# Fitting a minibinder to a DM13 domain

A phenylalanine sits in a loop of our target, a DM13 domain-containing protein from the Parcubacteria group, offering a large, greasy ring to any partner. Around it lie short stretches of strand and further loops bearing prolines and polar side chains. We approach this site with a helical minibinder of 90 residues.

The target sequence is: MAHISLSPKFIKEVFLLFRKKSLKELIFGKTVSLAPPEQELMRWIENHPDDFVRAGGRKGNFLRIDPIHKGTGMVYLLPNRLGDTTRESILIFDPHTKITQGPDLWVYLIKHVGSGEFLNLGLLKGTKGGQAYVIPKPLIDLTRYQSTAIWCKQFAVLFSYAVLE

The starting binder sequence is: SGLTAAETEKGLKAIGVRAWRVGDRELTRRLSEMLREFMRYVDAGDLKKIEEAKERAAELMREAAEKHPEIAEDIKNIPAYSEIYRKLFS

Predicted complex (target, then binder):
Amino acid sequence: MAHISLSPKFIKEVFLLFRKKSLKELIFGKTVSLAPPEQELMRWIENHPDDFVRAGGRKGNFLRIDPIHKGTGMVYLLPNRLGDTTRESILIFDPHTKITQGPDLWVYLIKHVGSGEFLNLGLLKGTKGGQAYVIPKPLIDLTRYQSTAIWCKQFAVLFSYAVLE
Amino acid sequence: SGLTAAETEKGLKAIGVRAWRVGDRELTRRLSEMLREFMRYVDAGDLKKIEEAKERAAELMREAAEKHPEIAEDIKNIPAYSEIYRKLFS
Repeated sequence: MAHISLSPKFIKEVFLLFRKKSLKELIFGKTVSLAPPEQELMRWIENHPDDFVRAGGRKGNFLRIDPIHKGTGMVYLLPNRLGDTTRESILIFDPHTKITQGPDLWVYLIKHVGSGEFLNLGLLKGTKGGQAYVIPKPLIDLTRYQSTAIWCKQFAVLFSYAVLE
Repeated sequence: SGLTAAETEKGLKAIGVRAWRVGDRELTRRLSEMLREFMRYVDAGDLKKIEEAKERAAELMREAAEKHPEIAEDIKNIPAYSEIYRKLFS
């Protein structure tokens, strides 16, 4: 861990960054970006579309549900081999992803819109930017999930979804 | 209010998310709690409590829009909410 001198200027600047992010998150949503390994995977997907398909990869665009429940951007699901414990399946949102901000947003894989069958991948990491979700389910055939969805649990509202093909 | 049970559920969801967006934590909590209570009565088939809860839900949704006019304005132009808007705010 770095030893940082806690000068008044440093503390003030760190506090201003926290306030700035918090205000931005309330007005514009939280911005995230892909970590370096995720960026490498995204580049591989972009440069090797035939290999992505051969690996069982599926993709789709986030859709607008209505004028204020919408998403844009491409999402990709790259499955592992069923039963392979040395690698996980990954759901990855491209860097241009935008989702309408809302409370308590979760990322799901769903059988289809309207189905009660889903797999919960965790809280949405951000409403803007590239992000990835590891799926540690080597014994589950992910092809049974038609779509990925952004779900507000608090109000039971679908914010967006993408059909994975 | 004239809202059906389905319209009441849909309204509470739409207005609840919008109460959150305008930063009103108390109304957000109240709308979320009203939705959970309402859905319990619907799931139980308790018609008397459903009708009573519909009226309390309508009052709360009107209160939210009175306090924050942008909530009703955001819903006004969305076709999927046109009946809810008309029954609550017209």

Every structure and outcome here is a computed prediction, and none has been tested in the laboratory.

That phenylalanine is the target's F155. At the start, the binder meets it with K13 and V17 from its first helix and T28, S32 and L35 from its second. Binder W20 lies along target residues 101 to 103, while binder R18 and I78 reach the target loop containing P67 and I68. Each candidate is made from, and compared with, the working design, meaning the best one so far.

## The first helix and the surface around F155

What happens when one positive side chain replaces another, as in K13R? The mutation is predicted to be harmful. The binder's K13 rests against the target's F155, A156 and V157 and forms a hydrogen bond to the backbone of A156. With arginine, no reliable bound arrangement emerges. The charge is unchanged, so arginine's broader tip may be what fits poorly. The starting binder remains the working design.

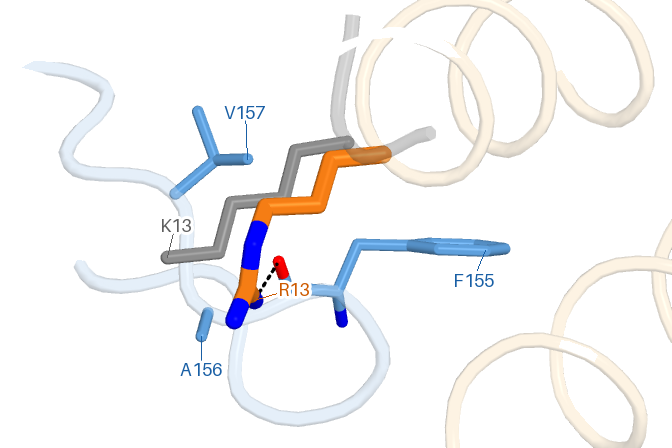
K13R beside target residues F155, A156 and V157, with the old side chain in gray, the new one in orange and the target's residues in blue. Dashes in these pictures mark polar contacts in a single prediction; the discussion ignores those that don't recur across predictions.

How does the binder fare with R21Q and L35F together? This candidate is predicted to be very helpful. Binder R21 only grazes the target's I68, T100 and Q101, whereas Q21 hydrogen-bonds to the backbone of Q101. On the second helix, L35 meets F155, and the larger F35 reaches A156 as well. Elsewhere, binder V17 gains the target's P103 and binder Y81 engages D66 and I68, while K13 leaves F155.

An amide suits an exposed backbone, and an aromatic ring suits a nonpolar patch, but we cannot divide the credit between them. Both mutations enter the working design.

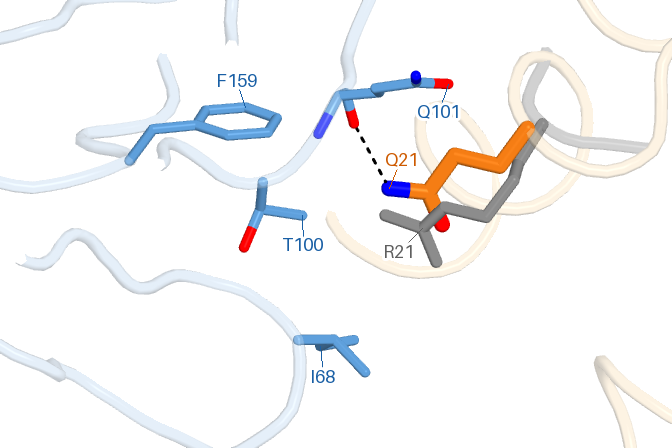
R21Q with target residues I68, T100, Q101 and F159.

Is there room for one more carbon, with V17L? The change is predicted to be very harmful. Binder V17 nestles among the target's P103, F155 and F159, and with leucine the binder finds no convincing placement. Both side chains are hydrophobic, which suggests that this recess selects for size and shape too. Valine stays.

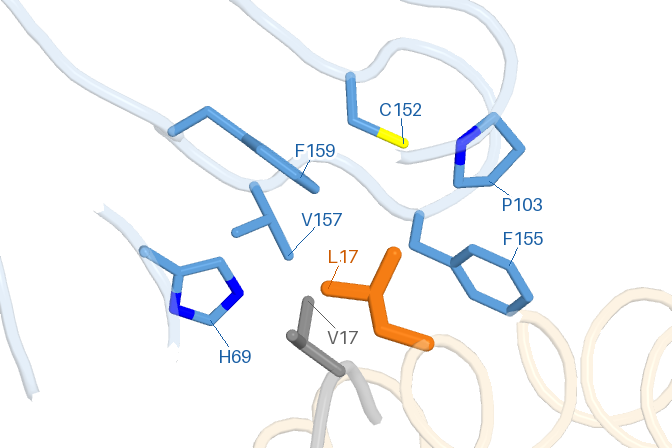
V17L amid target residues H69, P103, C152, F155, V157 and F159.

And if a side chain is removed altogether, as in K13G? That is predicted to be helpful. The lysine's hydrogen bond to target A156 and its packing against A156 and V157 disappear, and glycine merely brushes F155 and V157. The binder then settles differently: its V17 reaches V157, its D74 meets I68 and its I78 meets D66, although Y81 gives up D66 and I68.

Glycine usually costs a helix some stability, but here the freed space may allow a better overall fit. G13 joins the working design.

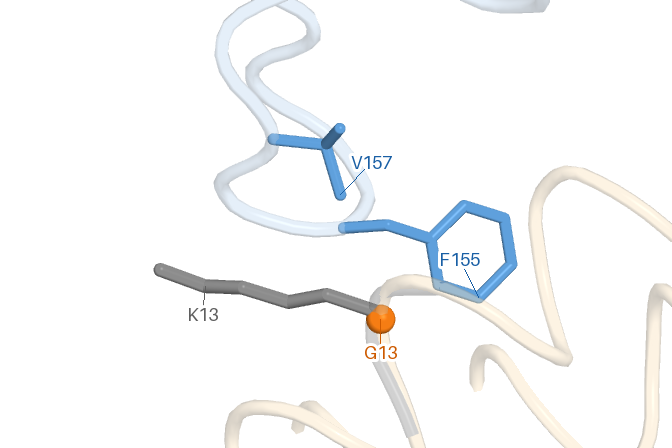
K13G near target residues F155 and V157, with the old binder laid onto the new pose.

## The two helices beside Q154 and F155

What comes of adding bulk to both helices, with G13I and S32W? The pair is predicted to be very harmful. Binder G13 lies close to the target's F155 and V157, while S32 hydrogen-bonds to Q154 and sits against Q154 and F155. After the changes, no dependable complex is modelled. Crowding is plausible at either position, and this candidate alone cannot say which. Neither mutation is kept.

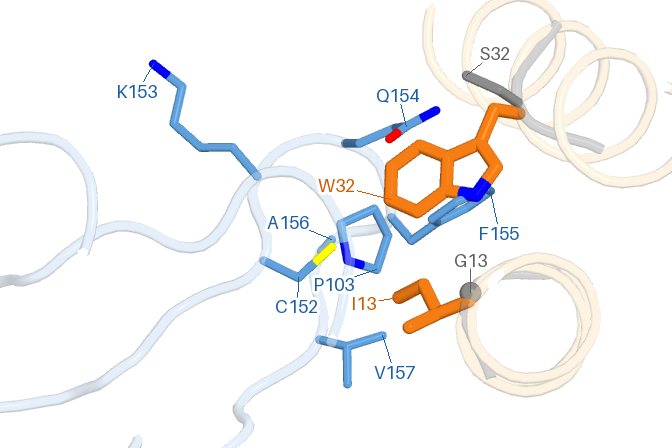
S32W and G13I, with the variant laid onto the earlier design's pose, beside target residues P103 and C152 through V157.

Does a single added methyl group matter, in S32T? It is predicted to be harmful. Threonine preserves serine's hydrogen bond to target Q154 and its packing on Q154 and F155. Nearby, binder L31 takes up contact with F155 as T28 loses it. These contacts do not clearly explain the decline, though branching next to the backbone may sit awkwardly in this helix. We keep serine.

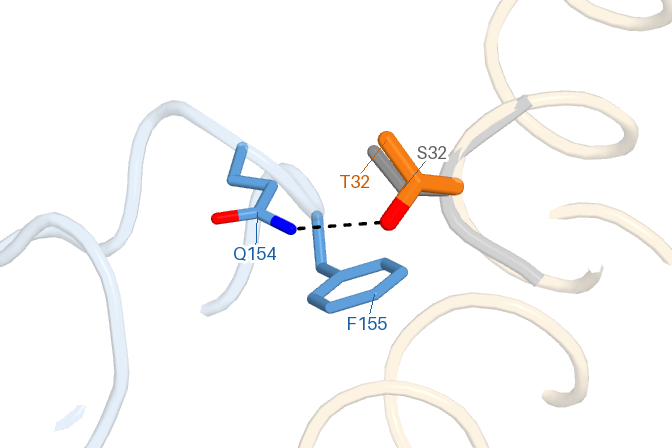
S32T next to target residues Q154 and F155.

## The rim of the site

What do two new tyrosines, W20Y and R29Y, bring? Together they are predicted to be very harmful. Binder W20 spreads across the target's I27, Q101, G102 and P103. Y20 retains G102 and P103 but trades the others for the target's F18 and K21, with a hydrogen bond to that lysine. The binder shifts, and its V17 loses P103.

Binder position 29 makes no lasting target contact with either side chain. Suspicion therefore falls on the smaller ring at 20, though R29Y is not cleared. The working design is unchanged.

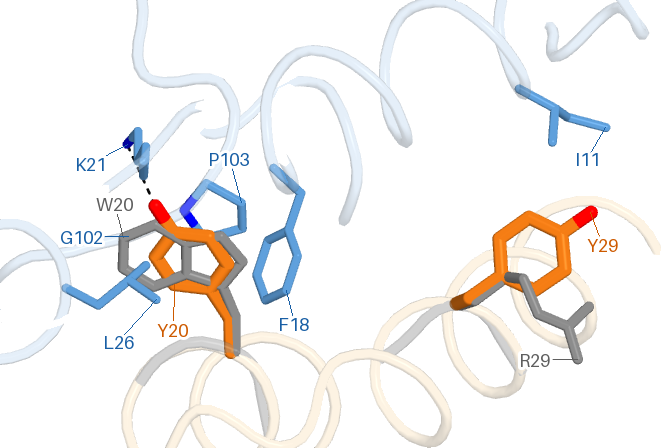
W20Y and R29Y, with the old binder laid onto the new pose, shown with target residues I11, F18, K21, L26, G102 and P103.

How about Q21T combined with Y81R? The prediction is again a very harmful one. Binder Q21 loses its hydrogen bond to the backbone of target Q101, perhaps because threonine is too short to reach. In a binder loop, Y81 had been resting on the target's H69, and R81 instead forms a salt bridge with D66. The binder moves, and its I78 parts from P67. Either mutation could be responsible, and both are dropped.

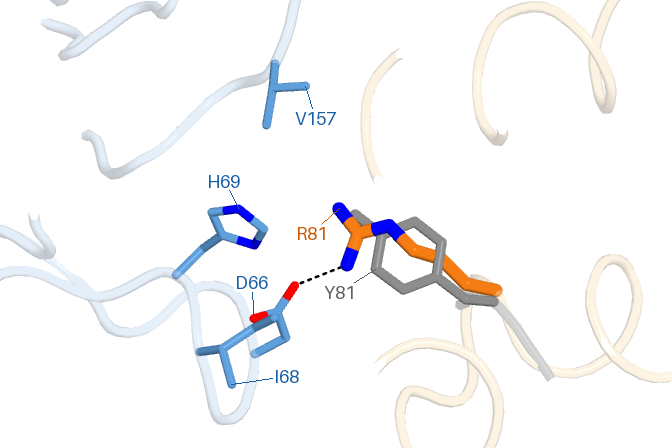
Y81R with target residues D66, I68, H69 and V157.

What does a long, charged side chain do on the second helix, with S32K? It is predicted to be harmless, with no real gain either. Lysine lacks serine's hydrogen bond to target Q154 but still lies against Q154 and F155. That bond therefore seems dispensable. Since threonine does worse while keeping it, an unbranched side chain may matter more here. S32 remains in the working design.

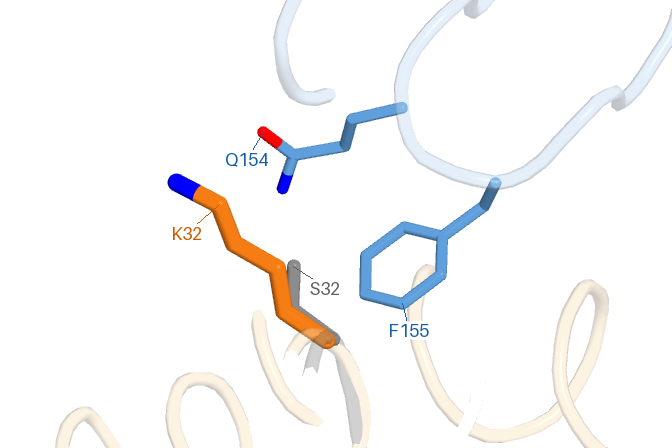
S32K alongside target residues Q154 and F155.

## The first helix and the binder's loop

What does G13I do on its own? Alone, it is predicted to be very harmful. Where glycine lightly touches the target's F155 and V157, isoleucine leaves the binder without a credible docked position. This mutation is thus enough to account for the earlier result with S32W, whose own effect stays unknown. Position 13 appears cramped: slender, flexible lysine can be accommodated, bulkier shapes fare badly, and glycine does best. We retain G13.

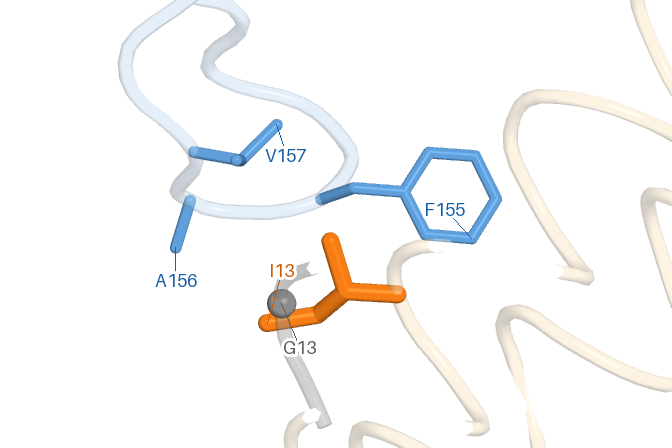
G13I close to target residues F155, A156 and V157.

Where do V17H and F35L take us? The combination is predicted to be very harmful. Binder V17 contacts the target's P103, F155, V157 and F159. Histidine keeps only F159 of these and forms hydrogen bonds to H69 and the backbone of Q101. Restoring leucine at binder position 35 keeps F155 but loses A156.

In the shifted complex, binder Y81 bonds to D66 and H69 and moves its packing from H69 to I68, which binder D74 leaves. The new hydrogen bonds apparently fail to repay the lost nonpolar packing, though we cannot separate the two mutations. V17 and F35 both stay.

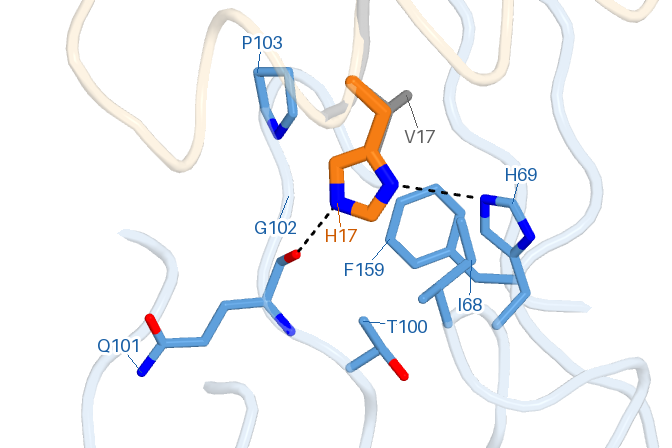
V17H among target residues I68, H69, T100, Q101, G102, P103 and F159.

What follows from exchanging a ring for a chain, in W20K? A very harmful effect is predicted. The binder's tryptophan covers the target's I27, Q101, G102 and P103, and with lysine no trustworthy binding arrangement is found. Glycine and proline offer a surface that suits a broad, flat ring, which a thin, charged chain would cover poorly. That reading also fits the tyrosine candidate, and W20 is retained.

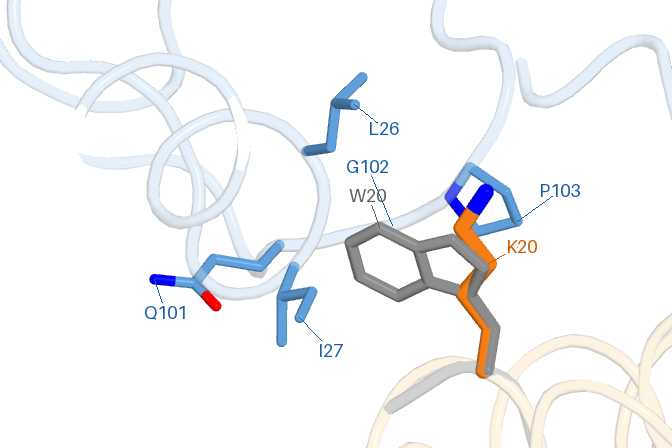
W20K, with the variant laid onto the earlier design's pose, near target residues L26, I27, Q101, G102 and P103.

What about slightly more bulk next to the glycine, with A14V? This mutation is predicted to be helpful. Binder A14 just skims the target's V157, and valine also comes within light reach of I68 and H69. It may fill a small gap between the target's strand and loop, although such faint contacts make the explanation tentative. V14 becomes part of the working design.

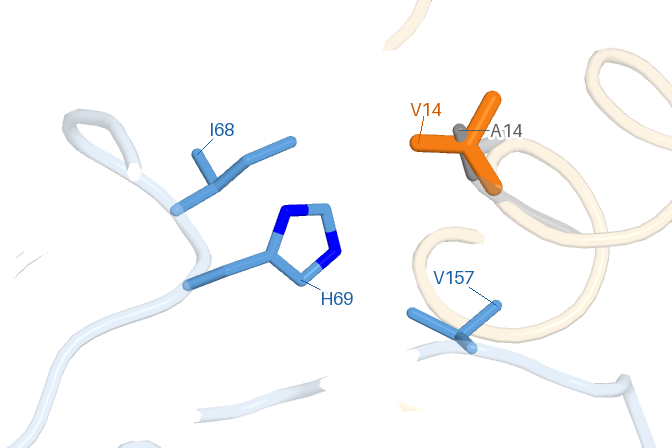
A14V with target residues I68, H69 and V157.

How does Y81R behave without a partner mutation? It is predicted to be very harmful. Binder Y81 now both rests on the target's H69 and hydrogen-bonds to it. Arginine keeps a hydrogen bond and adds a salt bridge to D66, but the packing on H69 goes, and binder I78 loses D66 and P67.

Both candidates with R81 lose I78's contact with P67, suggesting that an exposed charge pair is a poor trade for close packing along this loop. Tyrosine stays.

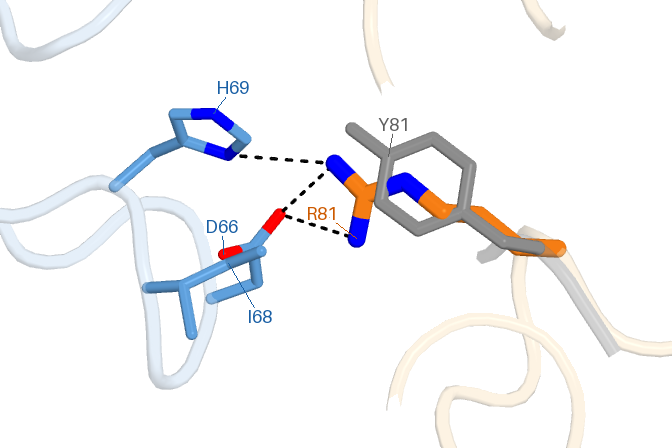
Y81R beside target residues D66, I68 and H69.

What is the effect of E9D and L12H, near the start of the first helix? The two together are predicted to be very harmful. Binder E9 has only a glancing contact with the target's A156, as L12 does with F155, and neither replacement touches the target consistently. The binder shifts, its Y81 gaining a hydrogen bond to D66 while its I78 loses that residue.

Such small losses hardly explain so large an effect. Aspartate and histidine favor helices less than glutamate and leucine do, which may contribute. Neither is adopted.

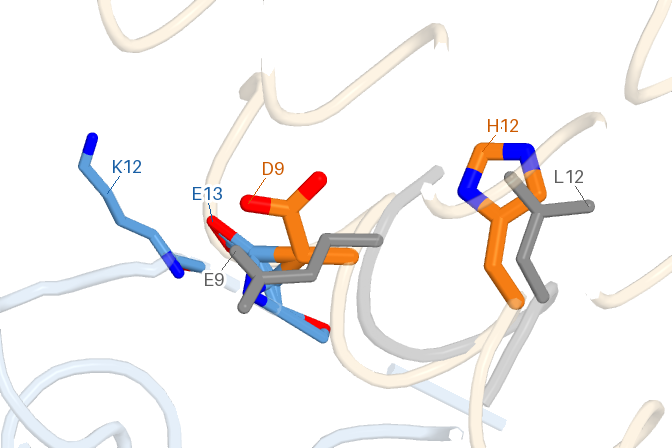
E9D and L12H, with the old binder laid onto the new pose, shown with the target's K12 and E13.

## What the target asks of a binder

The best design overall carries K13G, A14V, R21Q and L35F. It is predicted to be far better than the start, with a confidently modelled interface.

Its sequence is: SGLTAAETEKGLGVIGVRAWQVGDRELTRRLSEMFREFMRYVDAGDLKKIEEAKERAAELMREAAEKHPEIAEDIKNIPAYSEIYRKLFS

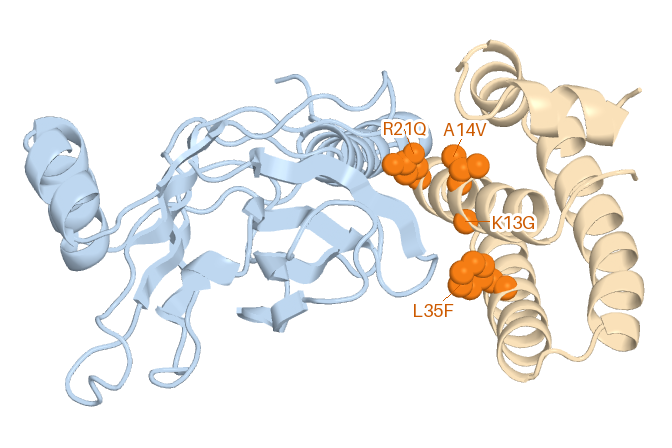
The whole final complex, with the target in pale blue, the binder in pale orange and the side chains that differ from the start as orange spheres.

The predictions favor a closely fitted nonpolar center. Binder V17 sits among the target's P103, F155, V157 and F159, while T28, S32 and F35 gather around F155. Position 13 does best with no side chain, position 14 with valine over alanine, and position 32 with unbranched serine or lysine. Phenylalanine at 35 and glutamine at 21, which bonds to the backbone of target Q101, are supported as a pair.

Toward the rim, the predictions favor broad rings: binder W20 over the target's G102 and P103, and binder Y81 against H69. Binder R18, D74 and I78 complete the cover of the target loop around I68. They argue against bulk at 13, anything tried that is larger than valine at 17, threonine at 32, and giving up a well-seated ring or snug packing for an extra hydrogen bond or salt bridge.